# Mutations in an antibody Fv against a BLUF domain-containing protein

The surface that the binder covered consisted mainly of two helical stretches and an adjoining loop, with many arginines and several aspartates. It belonged to a BLUF domain-containing protein from Alphaproteobacteria. All structures described here were computer models of target and binder, and all outcomes were predictions drawn from them.

Target sequence: MLFRIIYSSRITRFLSRQELQELCHRASERNRRDNITGLFLCDGVRFLQAIEGEREVVEALMHRIGRDDRHTNISYAYRGFVTDREFPDWSMQEPFGPGDDPTIFVQKVGIDVQNVSNPHLQAQFIGFARLAASSKSRI

Starting Fv: VH: QITLKESGPTLVKPTQTLTLTCTFSGFSLSTPGVGVSWIRQPPGKALEWLASIFSFDSNLNNPSLKSRLTVTKDTSKNQVVLTMTNMDPVDTATYYCARTRFSASHNLGLDIWGQGTLVTVSS VL: DIQMTQSPSSLSTSVGDRVTITCRASQDIGDDLAWYQQKPGKAPKLLIYAADNLQSGVASRFSGSGSGTDFTFTISSLQPEDVATYFCQQDYTEPPTFGQGTKLEIK

Structure prediction before any mutation:
């Protein structure tokens, strides 16, 4: 049996592009080691993340995520057992910056979730991306 | 000016329940990335982590002691309470509470400790 | 649980000498390792966090290095006030676990 957590949260301070790249690198390395797959979105104001893997590993990661001072107001959209992974690996989409086309962020997230079979999960991630693009959130 | 202090009984009989209170000042458990941990040290032995509690309402208990431990908090009073059931002479130790912090990818460790309280479990 | 093994278990050396203590984790813990100093009858004091970061207010003669499974704690020039027991601790996964300690003496 696999386990999945989907959460959203509010970012507590500005995160530079370099800080986001460091976050991505450290998270990607740990998640690869621990066989965690998922998708992590940041729009400069909020996080949205799905993580999936062995229950004890996913829960331990969620405790570590909860201790991180870069975000607060963690709210679970899903937390439970699942039969199959929806993501082939763990990846992250960064906020678009000044001068970037906001629709590219939506396109990238659409590609990231194109093979997701759960329509609620897919809609949640696409909806986040569309809201971020319309509000013009950026680093 | 950050302090933590352990309070509670220093002598407990086998099978009894131990209740220890950590009272702290100079920080709040409502702060993201801040937590309080309970650690014990039997005389002459290694430190053993017992439990931690953070701003979100998730209790983290040592699995080897999970059935015996309860940790609660009162953020408005700056207190954390450890309850440990069915005490045994092997549980004789100095019990500490300590602050832990996480900041941007880094575990900052147990940066401020209480003075500790020796709890003796004896007939 | 992740086992933390320190070496040596005790050490006796002279003021001004370089001191090296090692800590080995039973599995890869990245850089999630801290070093503590504990004097008799006192609570531990944090010296090093995240393997190589010196805690504020700690003397610069203390340092740490390593990643993965092998970590080193160094006192560049031993001072009389450094007589203590030193512990490593991982917080990569729960339960956080401590090494058994290294007792440092002067002689």
């Amino acid at each position: 049996m696999l386990f999945r957590i989907i959460y959203s949260s509010r970012i507590t301070r500005f995160l530079s592009r370099q800080e986001l790249q460091e976050l991505c690198h450290r998270a990607s390395e740990r998640n690869r080691r621990d066989n965690i797959t998922g998708l992590f979105l940041c729009d400069g104001v909020r996080f949205l993340q799905a993580i999936e893997g062995e229950r004890e590993v996913v829960e331990a990661l969620m405790h570590r995520i909860g201790r991180d001072d870069r975000h607060t107001n963690i709210s679970y959209a899903y937390r439970g057992f699942v039969t199959d992974r929806e993501f082939p690996d763990w990846s992250m989409q960064e906020p678009f910056g000044p001068g970037d086309d906001p629709t590219i962020f939506v396109q990238k997230v659409g590609i990231d979730v194109q093979n997701v079979s759960n329509p609620h999960l897919q809609a949640q991630f696409i909806g986040f991306a569309r809201l971020a693009a319309s509000s013009k959130s950026r680093i | 000016q950050i302090t933590l202090k352990e309070s509670g009984p220093t002598l407990v009989k086998p099978t009894q329940t131990l209740t220890l209170t950590c009272t702290f000042s100079g920080f709040s458990l409502s702060t993201p990335g801040v937590g309080v941990s309970w650690i014990r040290q039997p005389p002459g032995k290694a430190l053993e982590w017992l439990a931690s509690i953070f701003s979100f309402d998730s209790n983290l208990n040592n699995p080897s002691l999970k059935s015996r431990l309860t940790v609660t908090k009162d953020t408005s009073k700056n207190q954390v309470v450890l309850t440990m059931t069915n005490m045994d002479p092997v549980d004789t130790a100095t019990y500490y509470c300590a602050r832990t912090r996480f900041s941007a990818s880094h575990n900052l460790g147990l940066d401020i400790w209480g003075q500790g309280t020796l709890v003796t479990v004896s007939s | 649980d992740i086992q933390m093994t320190q070496s040596p278990s005790s050490l006796s050396t002279s003021v001004g000498d370089r001191v090296t203590i090692t800590c080995r984790a039973s599995q890869d813990i990245g850089d999630d390792l801290a070093w503590y100093q504990q004097k008799p009858g006192k609570a531990p004091k944090l010296l090093i966090y995240a393997a190589d970061n010196l805690q504020s207010g700690v003397a610069s003669r203390f340092s740490g290095s390593g990643s993965g499974t092998d970590f080193t704690f160094t006192i560049s020039s031993l001072q009389p006030e450094d007589v203590a027991t030193y512990f490593c601790q991982q917080d990569y996964t729960e339960p956080p676990t401590f090494g058994q300690g290294t007792k440092l003496e002067i002689k």

Residues are numbered sequentially along each chain. Binder residues are labelled heavy or light, and all others belong to the target.

In the starting design, acidic light-chain residues formed salt bridges with the target's arginines. CDR-H2 rested against target His63, Gly66 and Arg67, while CDR-H3 reached Arg26, Arg67, Asp69 and Arg70. Each mutant was made from and compared with the incumbent, the best design up to that point.

## Light aspartate 91 to glutamate

Light Asp91, in CDR-L3, formed a salt bridge with target Arg67 and a backbone hydrogen bond to Arg64. Lengthening it to glutamate was predicted to diminish binding greatly. The mutant could not be placed reliably on the target. Since the charge was unchanged, the likely problem was that an extra methylene moved the carboxylate out of position.

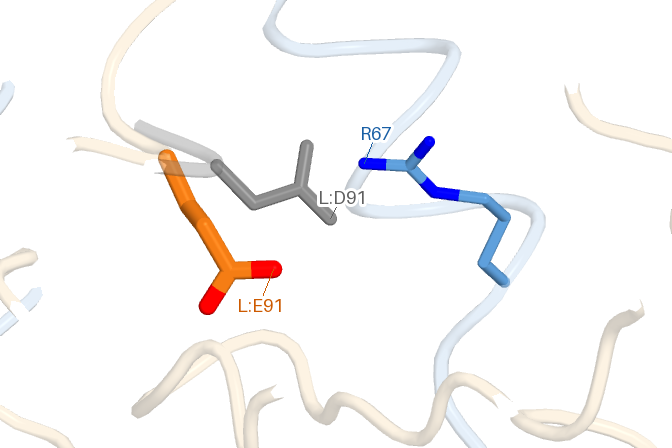
Light aspartate 91 to glutamate beside target Arg67, with the old side chain gray, the new one orange and target residues blue. In every panel, a dashed line is a polar contact in that particular model; the text goes by what most predictions agree on, which may be fewer bonds.

## Heavy phenylalanine 102 to tyrosine

Heavy Phe102, in CDR-H3, lay against target Arg67, and tyrosine added a hydroxyl to its ring. This mutant was predicted to bind worse. Its modelled arrangement was uncertain, so no contacts explained the cost in this background.

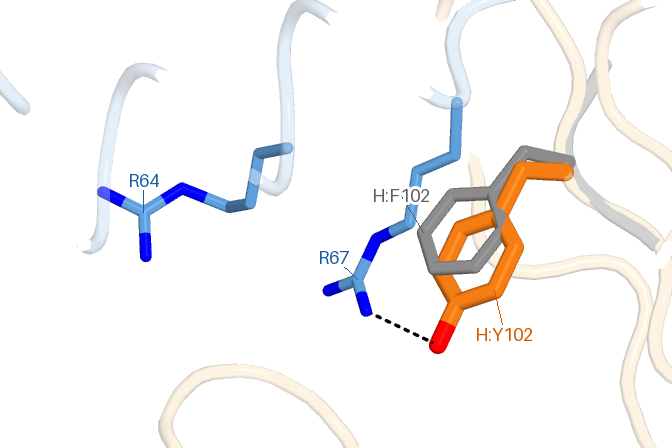
Heavy phenylalanine 102 to tyrosine, with target Arg64 and Arg67.

## Heavy glycine 33 to proline

Heavy Gly33, in CDR-H1, only grazed target Arg67 and Asp69. With proline there, the modelled interaction got much weaker, and no dependable complex emerged. Proline restricts the backbone and removes its amide hydrogen, so the loop may have lost a conformation that glycine allowed.

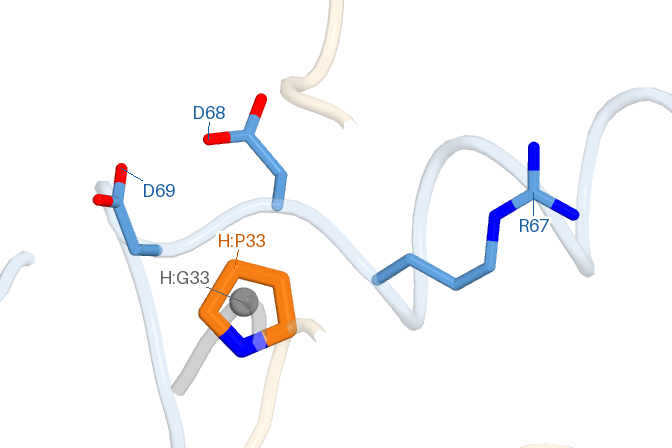
Heavy glycine 33 to proline, near target Arg67, Asp68 and Asp69.

## Heavy serine 105 to arginine

Heavy Ser105, in CDR-H3, made a backbone hydrogen bond to target Arg26 and also hydrogen-bonded to Arg70. Arginine in its place was computed to be strongly unfavorable, and the binding geometry was unresolved. A long, positive side chain was probably a poor match for this arginine-lined site in both size and charge.

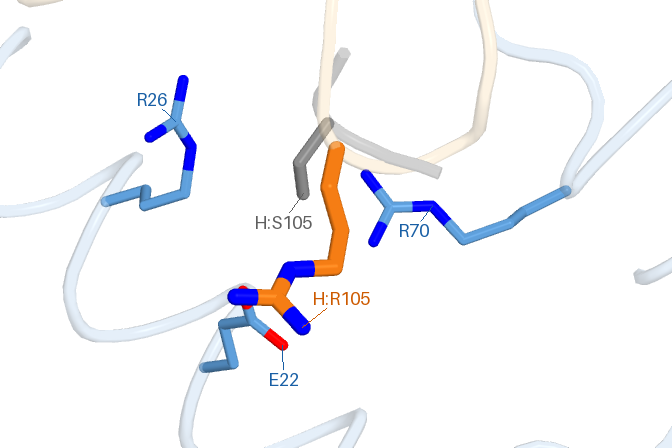
Heavy serine 105 to arginine, overlaid on the incumbent's pose with target Glu22, Arg26 and Arg70.

## Heavy alanine 104 to tyrosine

Heavy Ala104, also in CDR-H3, held target Asp69 through a backbone hydrogen bond. The tyrosine mutant was inferior by the score and gave no trustworthy structure. A backbone bond requires close approach, which a bulky ring may have obstructed.

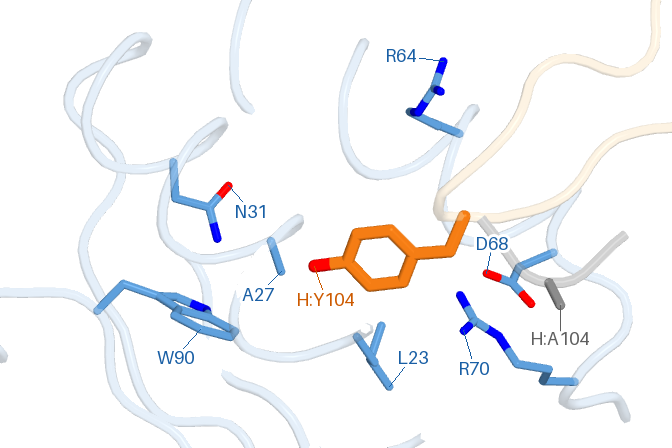
Heavy alanine 104 to tyrosine, overlaid on the incumbent's pose near target Arg64, Asp68 and Arg70.

## Heavy histidine 106 to aspartate

Heavy His106, in CDR-H3, had no persistent contact with the target. Replacing it with aspartate was predicted to boost binding greatly, and this mutant became the incumbent.

Heavy Asp106 formed a salt bridge with target Arg26. Meanwhile, the bridges from light Asp31 to Arg26 and from light Asp32 to Arg30 disappeared, as did the hydrogen bond from heavy Ser103 to Asp69. A carboxylate on CDR-H3 probably complemented the positive surface well enough to outweigh those losses.

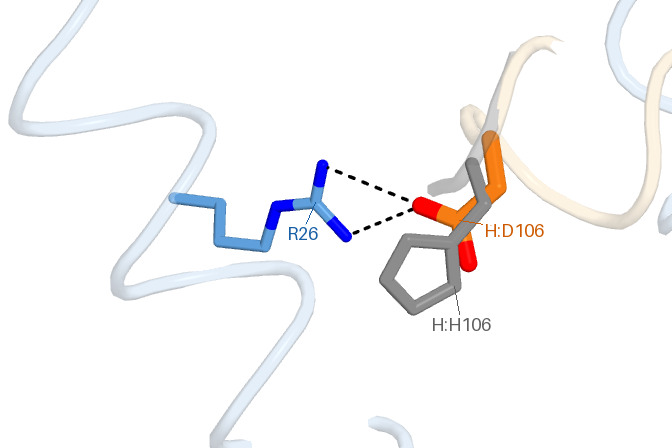
Heavy histidine 106 to aspartate, with target Arg26.

## Heavy serine 105 to tryptophan

In the new incumbent, heavy Ser105 hydrogen-bonded to target Arg26. The tryptophan mutant was predicted to bind far worse, and its position on the target was uncertain. Tryptophan is uncharged, which suggested that repulsion alone did not explain this position's sensitivity. Bulk was a plausible common cause.

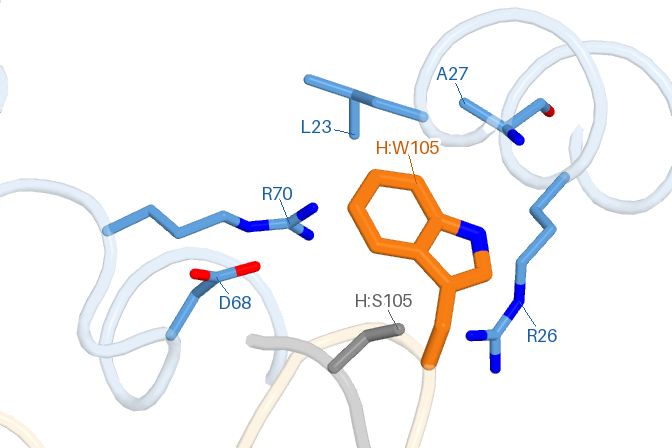
Heavy serine 105 to tryptophan, superimposed on the incumbent's pose near target Leu23, Arg26 and Arg70.

## Heavy serine 105 to tyrosine

Tyrosine, like the serine that bonded to target Arg26, offered a hydroxyl. The modelled interaction got much weaker with this mutation, leaving no reliable contacts to inspect. A hydroxyl at the far end of a ring probably could not stand in for one close to the backbone.

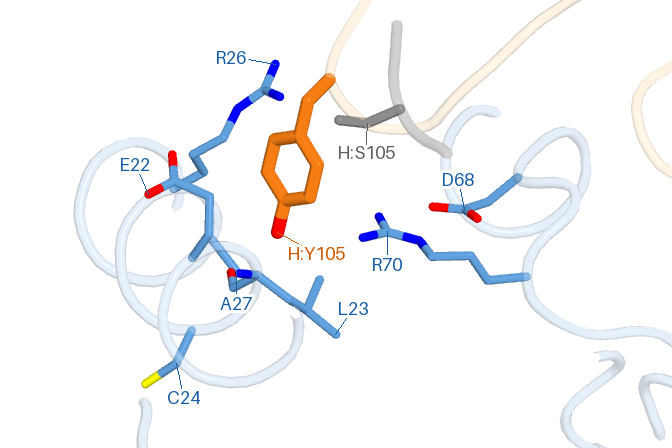
Heavy serine 105 to tyrosine, superimposed on the incumbent's pose near target Arg26, Ala27 and Arg70.

## Heavy phenylalanine 102 to tryptophan

Heavy Phe102 still rested against target Arg67, and tryptophan enlarged its aromatic surface. The change was computed to be unfavorable.

The indole touched both Arg64 and Arg67. Light Asp32 gained salt bridges with target Arg30 and Arg64, and light Tyr92 gained a backbone hydrogen bond to Arg64. These gains did not explain the outcome, a reminder that added contacts need not make a better design.

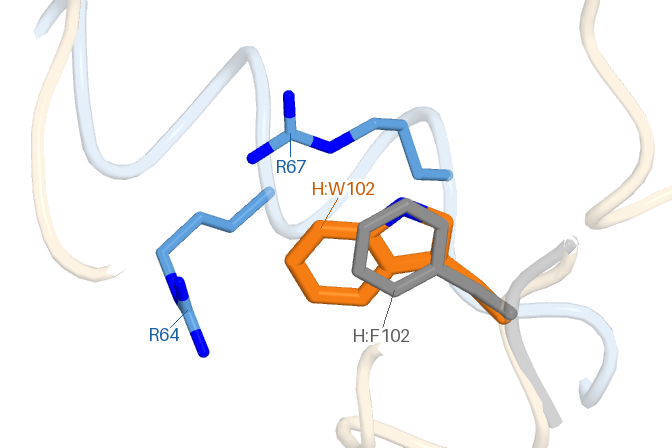
Heavy phenylalanine 102 to tryptophan, with target Arg64 and Arg67.

## Heavy phenylalanine 56 to methionine

Heavy Phe56, in CDR-H2, covered a largely nonpolar patch formed by target Met62, Gly66, Ile74 and Tyr76. Methionine there was predicted to diminish binding sharply.

The new side chain touched Gly66, Thr72 and Ile74 but no longer Met62 or Tyr76, and the Fv shifted. Light Asp28, light Asp31 and light Asp32 gained salt bridges with target Arg33, Arg26 and Arg30, respectively. A flexible thioether chain apparently filled the patch less well than a flat ring, and the added ion pairs did not compensate.

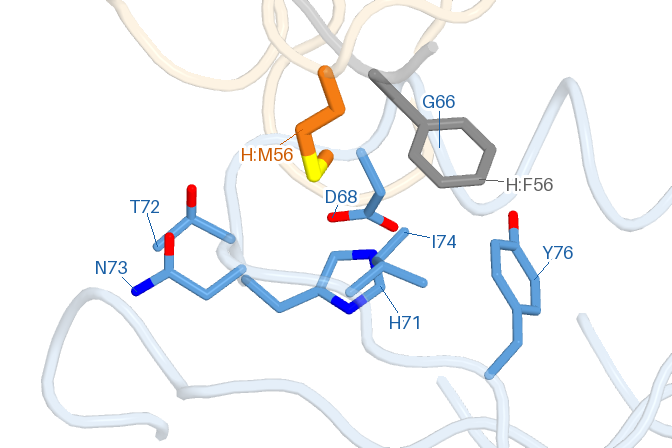
Heavy phenylalanine 56 to methionine, near target Gly66, Thr72, Ile74 and Tyr76.

## Heavy serine 103 to isoleucine

Heavy Ser103, in CDR-H3, made only glancing contact with target Asp69. The isoleucine mutant was far inferior by the score and had no well-defined placement. A branched, nonpolar side chain may have distorted the loop or sat poorly beside the target's carboxylate.

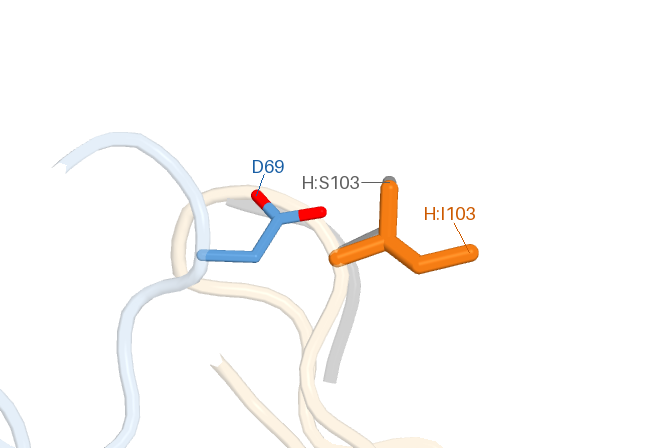
Heavy serine 103 to isoleucine, with target Asp69.

## Heavy serine 105 to histidine

Histidine put a polar ring, smaller than those of tyrosine and tryptophan, where heavy Ser105 bonded to target Arg26. This was computed to be highly unfavorable, and the complex was poorly determined. Arginine, tryptophan, tyrosine and histidine differ chemically but are all much larger than serine, so limited room was the simplest inference.

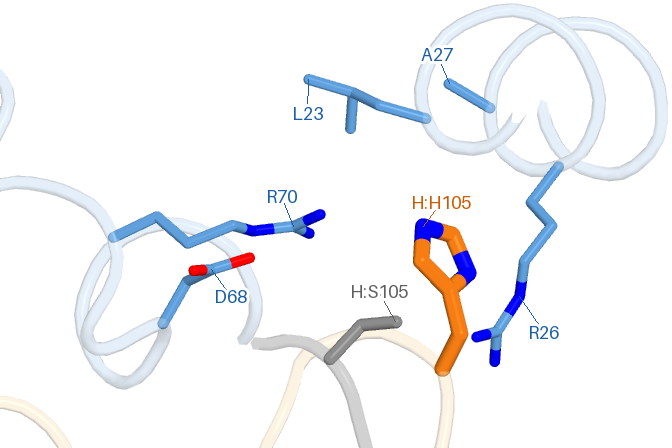
Heavy serine 105 to histidine, overlaid on the incumbent's pose near target Arg26, Asp68 and Arg70.

## Heavy phenylalanine 102 to tyrosine, alongside heavy Asp106

The ring of heavy Phe102, lying against target Arg67, again received a hydroxyl, now in the design carrying heavy Asp106. This mutant was predicted to bind better and became the incumbent.

Heavy Tyr102 kept the packing against Arg67 and added a hydrogen bond to it. The same mutation had been computed to be unfavorable in the starting design, which differed only at heavy position 106. The aspartate may have seated CDR-H3 so that the hydroxyl could find a partner.

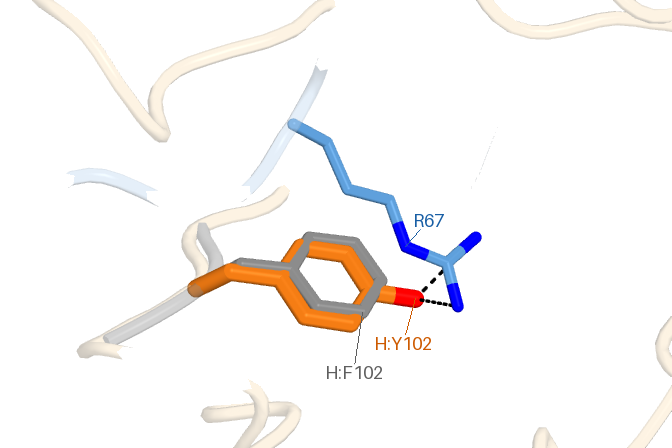
Heavy phenylalanine 102 to tyrosine, with target Arg67.

## Light tyrosine 92 to phenylalanine

Light Tyr92, in CDR-L3, leaned on target Arg30, made a backbone hydrogen bond to it, and hydrogen-bonded to Arg33. When phenylalanine removed its hydroxyl, the modelled interaction got far weaker. No convincing bound structure was obtained. Because the ring remained, the hydroxyl probably mattered as a polar partner for this charged surface.

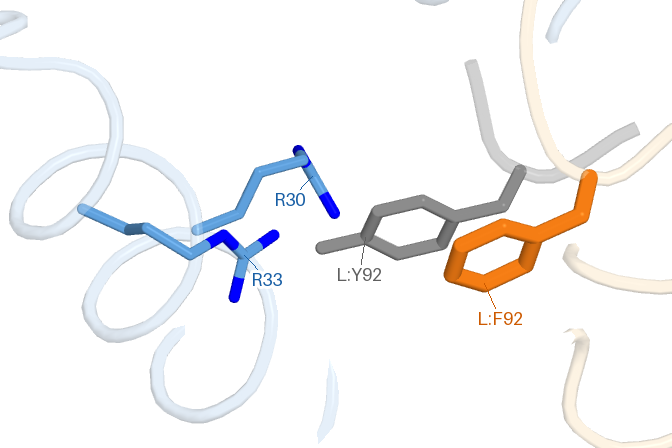
Light tyrosine 92 to phenylalanine, with target Arg30 and Arg33.

## Heavy tyrosine 102 to leucine

Heavy Tyr102 engaged target Arg67 through both packing and a hydrogen bond. The leucine mutant was predicted to bind much worse, with its orientation left in doubt. Leucine lacks both the hydroxyl and the flat aromatic face that suits a guanidinium group, and either loss could have contributed.

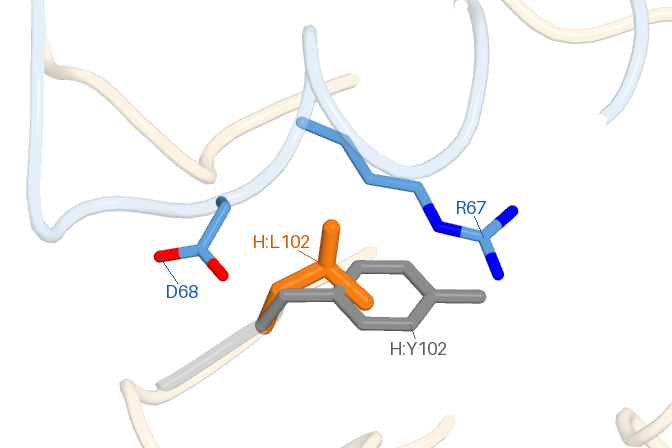
Heavy tyrosine 102 to leucine, overlaid on the incumbent's pose with target Arg67 and Asp68.

## Heavy alanine 104 to glycine

Heavy Ala104 made its backbone hydrogen bond to target Asp69 and also touched Arg70. Trimming it to glycine was predicted to boost binding, and the mutation was carried forward.

Heavy Gly104 kept the bond to Asp69 but gave up the packing against Arg70. Elsewhere, heavy Pro32 gained contact with target Thr12, and light Asp91 gained a salt bridge with Arg67. Removing the methyl group may have let the loop settle more comfortably, consistent with the predicted cost of tyrosine here.

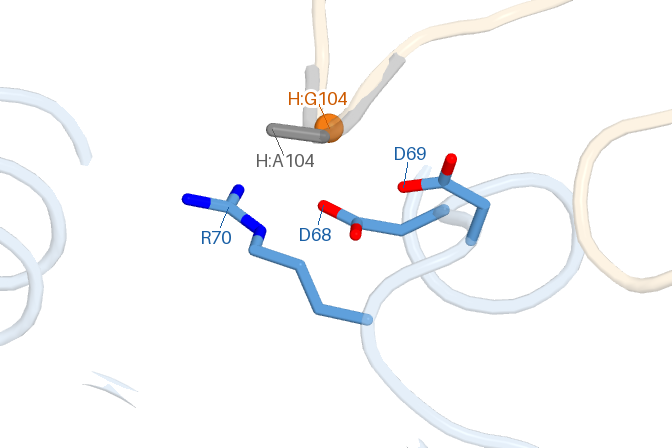
Heavy alanine 104 to glycine, with target Asp68, Asp69 and Arg70.

## Heavy proline 32 to tyrosine

Heavy Pro32, in CDR-H1, sat against target Thr12 and Asp69. With tyrosine in its place, the design was far inferior by the score.

The new ring lay against Thr72 and Ile74 instead. Heavy Gly33 gained a hydrogen bond between its backbone and that of target Arg67, and light Asp32 bridged to Arg30. However, heavy Ser58 and light Glu94 lost their packing against His63, and light Asp91 lost its bridge to Arg67. Accommodating the ring probably disturbed these central contacts.

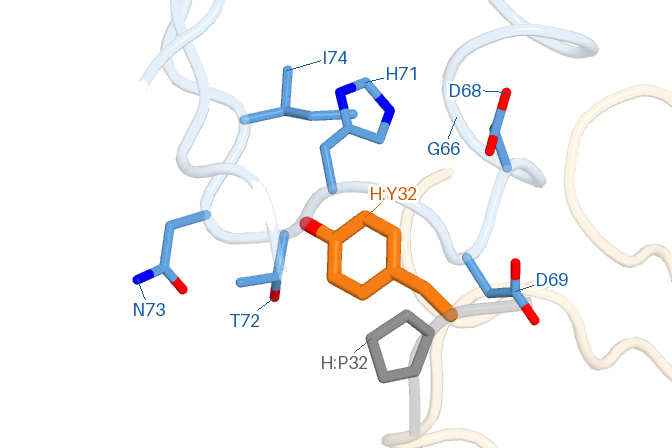
Heavy proline 32 to tyrosine, near target Asp69, Thr72 and Ile74.

## The best design and what the target favored

The best design combined three CDR-H3 mutations: heavy histidine 106 to aspartate, heavy phenylalanine 102 to tyrosine and heavy alanine 104 to glycine. It was predicted to bind far better than the starting Fv, and its interface was modelled with confidence.

Final Fv: VH: QITLKESGPTLVKPTQTLTLTCTFSGFSLSTPGVGVSWIRQPPGKALEWLASIFSFDSNLNNPSLKSRLTVTKDTSKNQVVLTMTNMDPVDTATYYCARTRYSGSDNLGLDIWGQGTLVTVSS VL: DIQMTQSPSSLSTSVGDRVTITCRASQDIGDDLAWYQQKPGKAPKLLIYAADNLQSGVASRFSGSGSGTDFTFTISSLQPEDVATYFCQQDYTEPPTFGQGTKLEIK

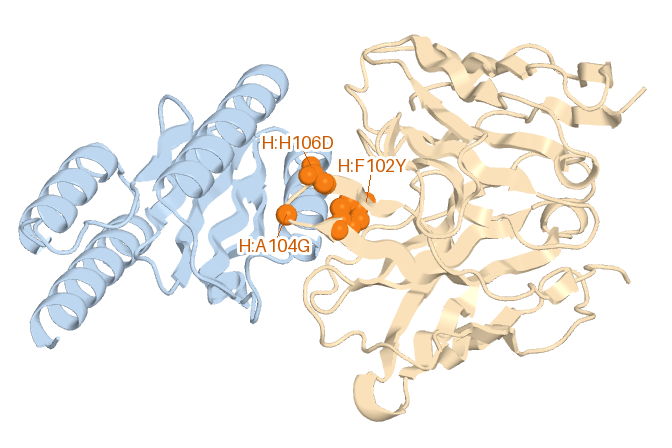
The whole final complex, with the target pale blue, the binder pale orange and side chains that differ from the start as orange spheres.

The predictions favored aromatic and acidic partners for the target's arginines. In the final model, Arg67 met heavy Phe54, heavy Tyr102, light Asp91 and light Glu94, the last of which also bridged to Arg64. Light Tyr92 lay against Arg30. Heavy Phe56 covered the nonpolar patch around Met62 and Ile74, while heavy Ser58 and heavy Leu60 helped enclose His63.

In CDR-H3, the predictions favored glycine at heavy position 104, serines on either side, and aspartate at heavy 106, with tyrosine preferred at heavy 102 once that aspartate was present. The aspartate brought the largest predicted gain, although its bridge to Arg26 was not among the final model's steady contacts.

The changes to avoid, by these predictions, were bulky side chains at heavy 103 to 105, tyrosine at heavy 32, proline at heavy 33, and leucine or tryptophan at heavy 102. Even conservative changes were computed to be costly when they lengthened light Asp91, removed the hydroxyl of light Tyr92 or replaced the ring of heavy Phe56 with a flexible chain.